Scientist: The target is a YecR-like lipoprotein: MRRKSTIFFVLSVGMLAACAQPVSKTPLPVDGSRADGSVVLAFQHNPQIEIPQVDWDAAQRNALSRCNAWGYRNANPFEGVQTTCQAANGYGCLQATTARTYQCTN

The starting antibody Fv, with VH and VL each numbered sequentially, is: VH: EVTLKESGPALVKPTQTLTLTCTFSGFSLSGLWSVDGWIRQPPGKALEWLANILWDRKKHYNPSLKNRLTISKDTSKNQVVLTMTNMDPVDTATYYCARGSGTRYAVWGQGTMVTVSS VL: DIQMTQSPSSLSASVGDRVTITCLASEDGEVSAAWYQQKPGKAPKLLIYARYILQSGVPSRFSGSGSGTDYTLTISSLQPEDFATYYCQQTMDKAMTFGGGTKVEIK

Folding the sequences together gives this model.
Amino acid sequence: MRRKSTIFFVLSVGMLAACAQPVSKTPLPVDGSRADGSVVLAFQHNPQIEIPQVDWDAAQRNALSRCNAWGYRNANPFEGVQTTCQAANGYGCLQATTARTYQCTN
Amino acid sequence: EVTLKESGPALVKPTQTLTLTCTFSGFSLSGLWSVDGWIRQPPGKALEWLANILWDRKKHYNPSLKNRLTISKDTSKNQVVLTMTNMDPVDTATYYCARGSGTRYAVWGQGTMVTVSS
Amino acid sequence: DIQMTQSPSSLSASVGDRVTITCLASEDGEVSAAWYQQKPGKAPKLLIYARYILQSGVPSRFSGSGSGTDYTLTISSLQPEDFATYYCQQTMDKAMTFGGGTKVEIK
């Protein structure tokens, strides 16, 4: 009986789990103030396993759509993008929130 | 980084008009679209929102105090001014100015204590 | 106007305790919640806005949640620097109303 030589592809599960993967993210309206025309867009990700590929053009359109629904004609970024850690473990952040505030204007 | 400082009298007599000035210094992109407000706090009591002024100079007032309050903004001086008429001893408080958006006040002054007494 | 009823008005807790503070809005509406920490003689400091988003530099032991009329601030493991007074804030139609405050004291 001949035994076939098998070349092992040993991919450690730990090596795969250590590699963060690209994930599409679209910021969505999560809060705001209709009276002042302020809209907060956000998304969440796990930085230990996800690399967010963020569609900021869609974010701008989503902010504008909210502003239009409120009777405003424009949406402008109020501040830069901010990322904060919502939950952490011994390896670091488990859940990050990325947010951007837009000001509705005419 | 933006910083805010309140200025005005520490002592005011009953019936007088209080004028407080908030001076902004430093750089912030948030200054383009800011909501600037005044909040007071009587000793040992809760925060009370008084008024705000938006970047486009729209104004909002606490309904309970509306007839006594005027807010204005001078962008050339980096100042927001609050005027409160007919002061009474119950108006004794620390007065804060703050900058943010319609959903929060992210930056605050240190506050100024105003005492109203004879 | 919308009133914010904050409870409890005070509590005593030990380092390491889980602390929960509640804010109830008097009306359901377009309510956004922010949370502030204030230490004696200091201005309030923003902790949380948009119900759950941490302000930059705020530790992840702070969390916010809620919808409709019910909003909560949770401190998952109380630290010595967390003994302070906490305020919720909401916005509705031009007003930015604060709750009555919750004083968190050492047990």

Colleague: All structures and changes in binding here are predictions, not measurements.

Scientist: What comes of V to N at position 31 and M to Y at position 92, both in VL?

Colleague: Neither original residue touches the target consistently. The modelled interaction gets stronger, making this mutant the current lead. VL N31 only grazes target D31 and VL Y92 finds no steady partner, while VL L54 gains a backbone hydrogen bond to target Q86. The new residues' own contacts don't explain the gain.

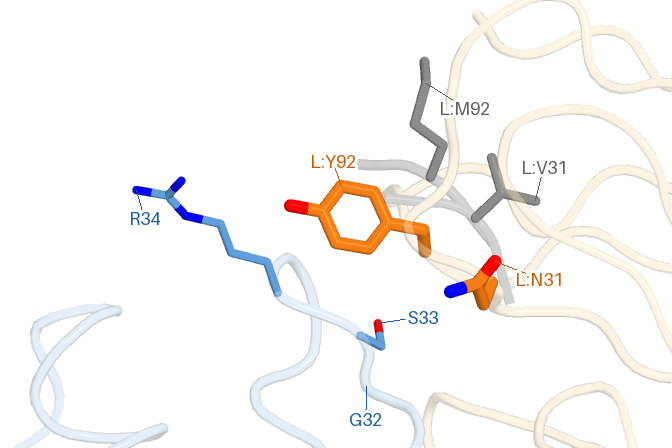
VL V to N at 31 and M to Y at 92, with old side chains gray, new ones orange, and target G32, S33 and R34 blue. Here and below, any dashes link polar atoms that lie close in one sampled model; the description keeps to bonds found in a majority of the models.

Scientist: And Y to R at VL position 49, with Q to H at VL 55?

Colleague: VL Y49, in the framework, lies against target Q82 and hydrogen-bonds to it; VL Q55 brushes target Q82 and T84. Predicted binding is much weaker. VL R49 keeps the bond without the packing, and VL H55 stays marginal. VH R104 trades its bond to target T101 for a salt bridge with D31. A flexible cation may be a poor replacement for the flat ring.

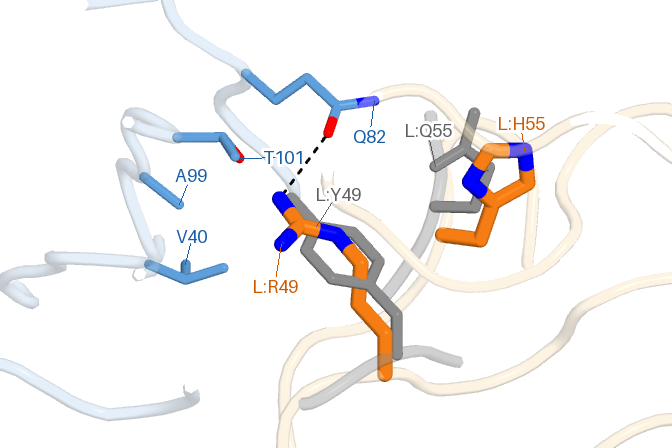
VL Y to R at 49 and Q to H at 55, with target V40, Q82, A99 and T101.

Scientist: What about Y to H at VL 49, with S to L at VH 34?

Colleague: The tyrosine contacts target Q82, and VH S34 skims target F78. This is a far poorer predicted binder. Neither new residue holds a contact, and VL Y52 and S60 lose theirs with target Q86. Tyrosine may matter here, though neither mutant isolates it.

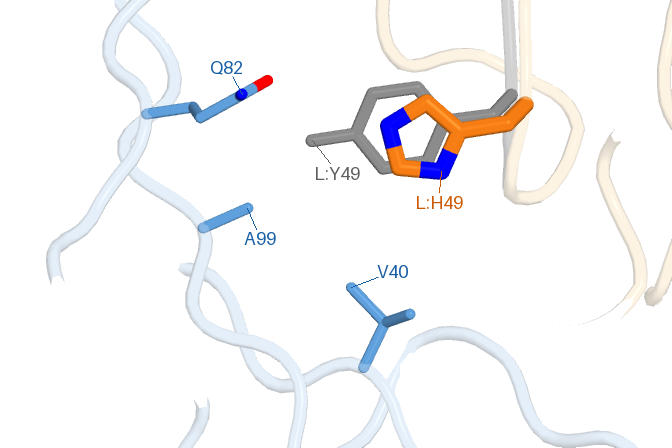
VL Y to H at 49, with target V40, Q82 and A99.

Scientist: How about T to S at VH 103 and L to N at VL 54?

Colleague: VH T103, in CDR-H3, lightly touches target D31, G32, S33 and S38. VL L54, in CDR-L2, bonds through its backbone to target T84 and Q86. The pair is predicted to strengthen binding and joins the current lead. VH S103 makes a backbone hydrogen bond to target D36, while VL N54 keeps the T84 bond and rests on Q86. VL Y92 now meets target G32 and pairs backbones with A35. The smaller serine may let the target's loop settle closer.

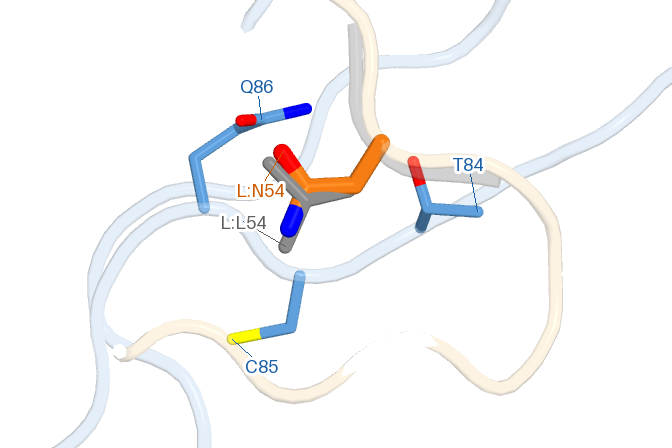
VL L to N at 54, with target T84, C85 and Q86.

Scientist: What happens with R to Y at VH 104 and Y to S at VL 52?

Colleague: VH R104 hydrogen-bonds to target T101, and VL Y52 covers target V30. The calculation strongly disfavors this mutant. No reliable pose emerges, so blaming the loss of either contact is conjecture.

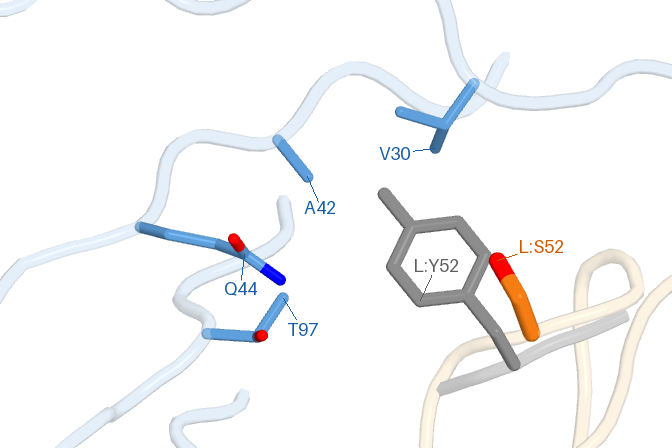
VL Y to S at 52, with target V30, A42, Q44 and T97.

Scientist: And G to H at VH 102, with K to I at VL 94?

Colleague: The backbone of VH G102 bonds to target D36, and VL K94 leans on target A35. The modelled interaction gets much weaker. VL I94 still meets A35, but VH H102 sits against target S38 without the D36 bond. Glycine may permit a backbone shape that histidine resists.

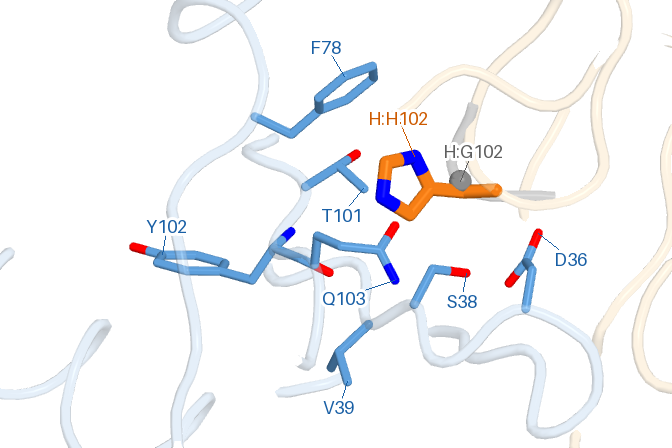
VH G to H at 102, with target D36, S38 and F78.

Scientist: What about A to K at 50 and S to T at 56, both in VL?

Colleague: VL A50 nestles against target D31 and V40, while VL S56 grazes target Q82 and T84. Predicted binding is far weaker, with no trustworthy pose. Lysine could in principle pair with the aspartate, but there may be room only for a small side chain.

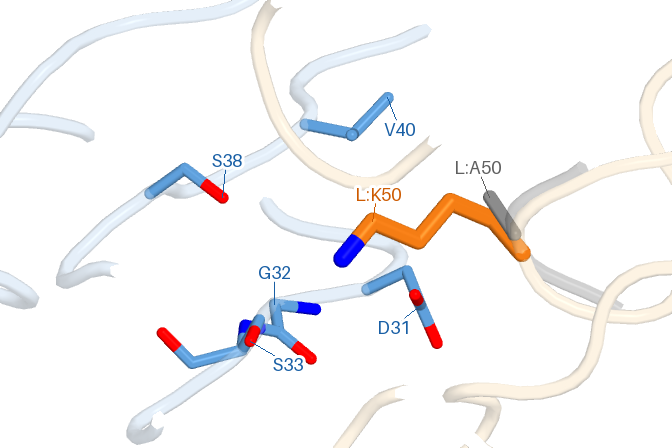
VL A to K at 50, overlaid on the earlier design's pose, with target D31, S38 and V40.

Scientist: How do R to F at VH 104 and I to Y at VL 53 fare?

Colleague: The arginine bonds to target T101, and VL I53 rests on target T97. They are predicted to weaken binding greatly, and the new contacts are uncertain. Phenylalanine's side chain cannot make that hydrogen bond, and tyrosine might crowd the target's strand.

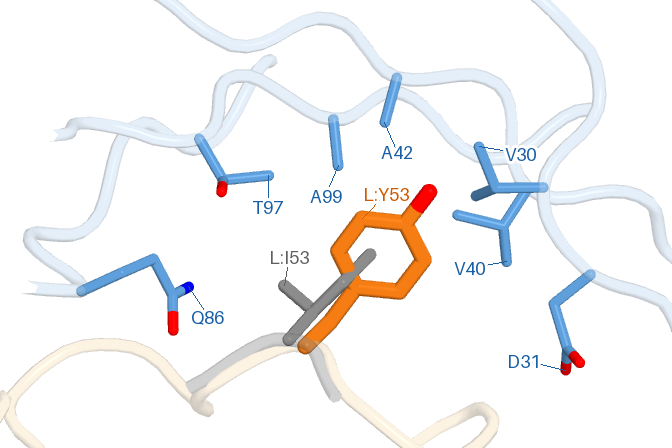
VL I to Y at 53, overlaid on the earlier design's pose, with target A42, T97 and A99.

Scientist: And I to H at VL 53, with L to K at VH 29?

Colleague: The isoleucine touches target T97, and VH L29 touches target E79. The mutant is a much poorer predicted binder and cannot be placed with confidence. Both substitutions make an aliphatic contact residue polar, which may cost packing.

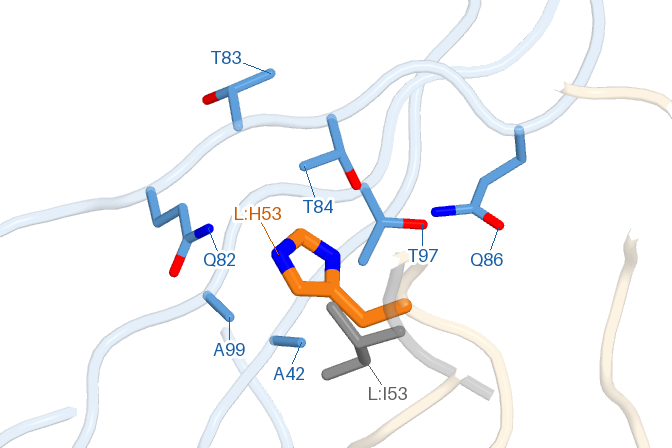
VL I to H at 53, with target T84, T97 and A99.

Scientist: What of S to T at VH 101 and Y to R at VL 52?

Colleague: VH S101 sits on target F78, and VL Y52 on target V30. This pair is heavily disfavored by the calculation. VH T101 retains its contact, whereas VL R52 leaves V30 and makes a backbone bond to target Q86. A charged side chain probably suits the valine less than a ring does.

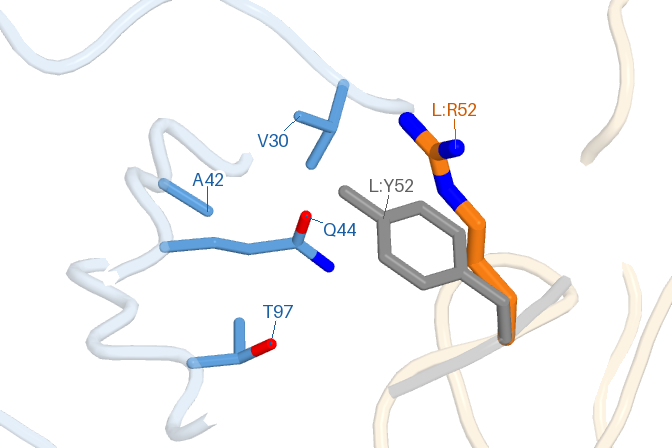
VL Y to R at 52, with target V30, A42, Q44 and T97.

Scientist: And Y to P at VL 52, with K to Y at VH 58?

Colleague: VL Y52 covers target V30, while VH K58 hardly reaches target Y72. The modelled interaction becomes far weaker. VL P52 exchanges V30 for a backbone bond to target Q86, and VH Y58 meets target T105. The pose shifts, separating VH L54 from target D36 and VH W55 from target Q103 and T105. New CDR-H1 contacts around target P77 apparently cannot compensate.

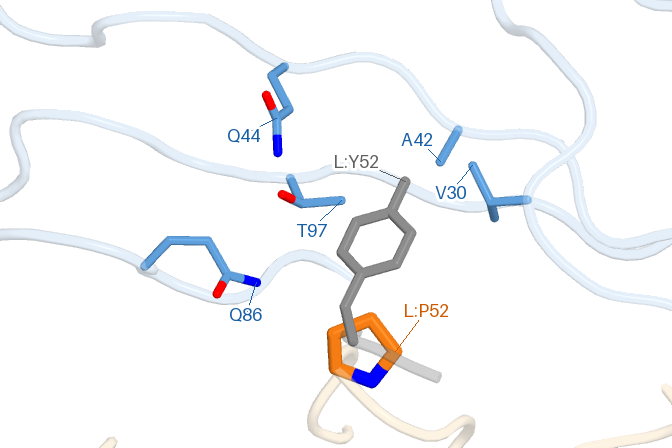
VL Y to P at 52, with target V30, Q86 and T97.

Scientist: What follows from W to L at VH 33 and N to L at VL 54?

Colleague: VH W33, in CDR-H1, spans target N76, F78, Q103 and T105; VL N54 contacts target T84 and Q86. Predicted binding is weaker. VH L33 reaches only F78 and Q103. VL L54 keeps the T84 backbone bond, but VL S60 loses target C85, Q86 and A87. Reduced packing by either chain could be responsible.

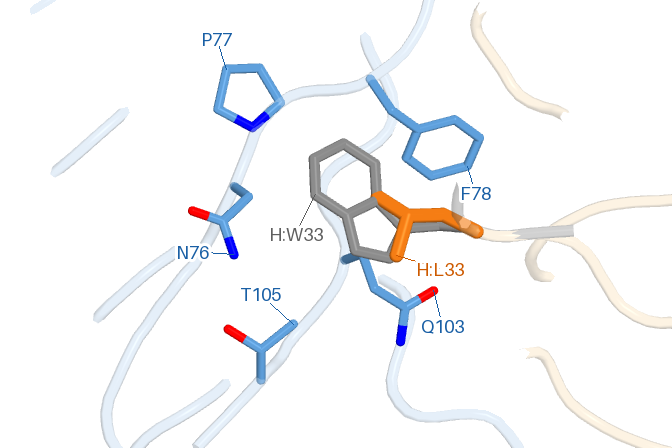
VH W to L at 33, with target N76, F78, Q103 and T105.

Scientist: How about L to K at 54 and S to H at 103, both in VH?

Colleague: Both original residues engage target D36, leucine by packing and serine through its backbone. The calculation disfavors the mutant. VH K54 forms a salt bridge with D36 and VH H103 bonds to target S38, but VL Y92 loses target G32, R34 and A35. The new polar contacts seem not to repay that loss.

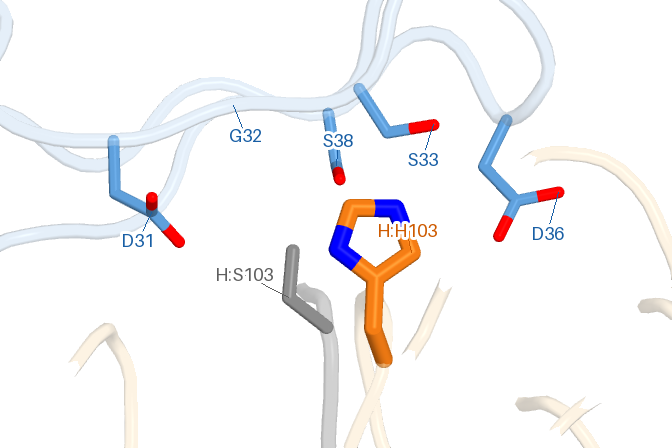
VH S to H at 103, with target S33, D36 and S38.

Scientist: And H to Y at 60 with S to P at 101, both in VH?

Colleague: VH H60 brushes target A35, and VH S101 lies against target F78. Predicted binding is stronger, so the current lead takes both substitutions. Each new residue keeps its predecessor's contact; VL M96 gains target A35, and VL S32 loses its bond to target D31. Proline may stiffen CDR-H3 helpfully, but the contacts don't settle the cause.

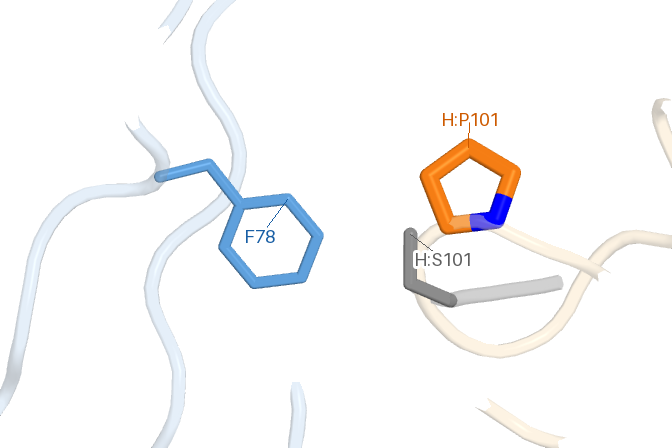
VH S to P at 101, with target F78.

Scientist: What about E to H at 30 and N to F at 54, both in VL?

Colleague: VL E30 forms a salt bridge with target R66. VL N54 now bonds to target Q86 through its side chain, besides backbone bonds to T84 and Q86. This is a far poorer predicted binder. VL H30 has no lasting contact, and VL F54 lies on T84 and Q86 while its backbone bonds to target Q82 instead. Both lost polar pairings plausibly contribute.

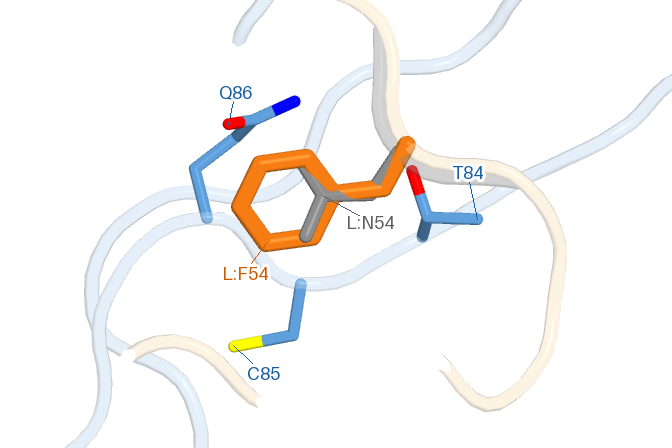
VL N to F at 54, with target T84, C85 and Q86.

Scientist: Suppose W to L at VH 33 comes with Y to F at VL 52?

Colleague: The tryptophan covers target N76, F78, Q103 and T105; the tyrosine touches target V30, its backbone bonded to Q86. The pair is predicted to weaken binding sharply. VL F52 preserves those contacts, but VH L33 misses N76 and T105, and VL E30 loses target R66. Leucine's smaller surface is a likely factor, though the missing hydroxyl could matter too.

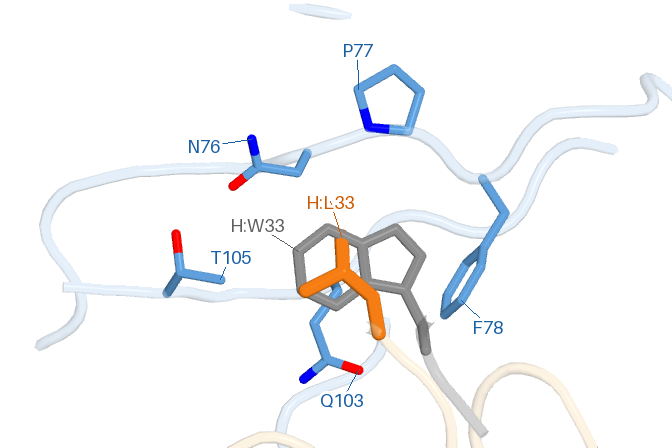
VH W to L at 33, with target N76, F78, Q103 and T105.

Scientist: And W to N at VH 33, with N to S at VL 54?

Colleague: VH W33 covers that same patch, and VL N54 holds target T84 and Q86. The modelled interaction gets much weaker. VH N33 retains only target F78 and Q103. VL S54 keeps the hydrogen bonds but no longer packs against Q86, suggesting that these sites need surface contact as well.

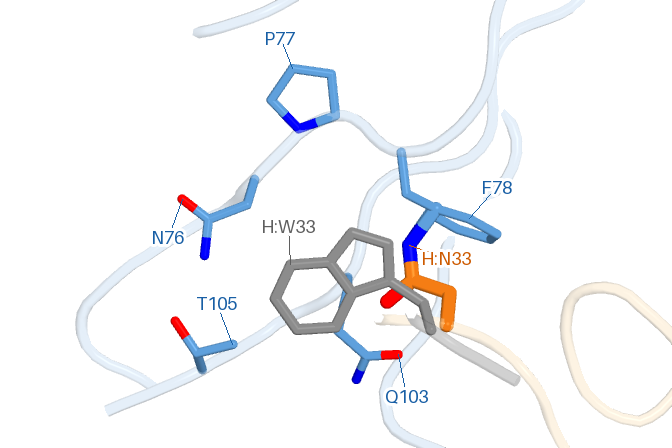
VH W to N at 33, with target N76, F78, Q103 and T105.

Scientist: What comes of S to N at VH 103 and I to Y at VL 53?

Colleague: VH S103 hydrogen-bonds to target S33 and D36, and VL I53 sits against target T97. The calculation strongly disfavors the pair and yields no dependable pose. Both replacements are larger, so crowding is possible.

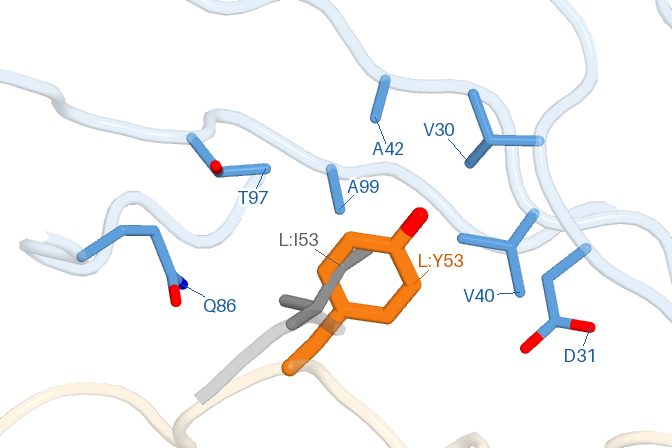
VL I to Y at 53, overlaid on the earlier design's pose, with target A42, T97 and A99.

Scientist: Which design is best overall?

Colleague: The current lead, with VH Y60, P101 and S103 and VL N31, N54 and Y92. It is a far better predicted binder than the start, with a confidently modelled interface: VH: EVTLKESGPALVKPTQTLTLTCTFSGFSLSGLWSVDGWIRQPPGKALEWLANILWDRKKYYNPSLKNRLTISKDTSKNQVVLTMTNMDPVDTATYYCARGPGSRYAVWGQGTMVTVSS VL: DIQMTQSPSSLSASVGDRVTITCLASEDGENSAAWYQQKPGKAPKLLIYARYINQSGVPSRFSGSGSGTDYTLTISSLQPEDFATYYCQQTYDKAMTFGGGTKVEIK

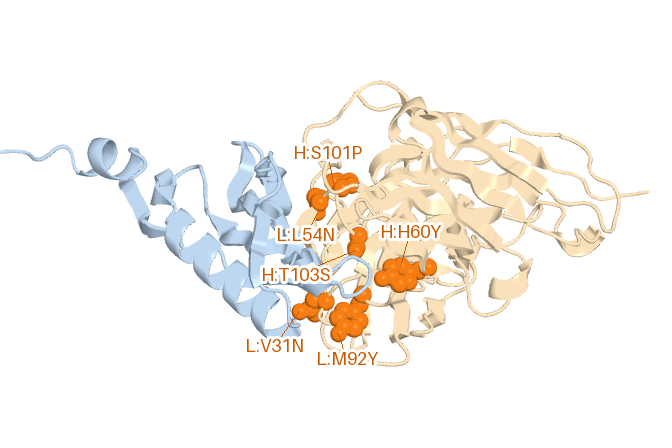
The whole final complex, with the target pale blue, the binder pale orange and side chains differing from the start as orange spheres.

Scientist: So what does this target want from a binder?

Colleague: The predictions favor broad aromatics at VH W33 and W55 over target Q103 and T105, with VH W33 and P101 against target F78. Around the target's D36 loop they favor small residues, VH G102 and S103, alongside backbone pairing from VL Y92. VH R104 supplies a hydrogen bond to target T101, and VL E30 an acidic partner for target R66.

Along the target's strands, they favor tyrosines at VL 49 and 52, a small VL A50, an aliphatic VL I53, and VL N54, which both packs and hydrogen-bonds at target Q86. They disfavor shrinking VH W33, enlarging the small residues, putting rings at VL 53, and trading packing for charge. Because the substitutions come in pairs, each single-position preference remains an inference.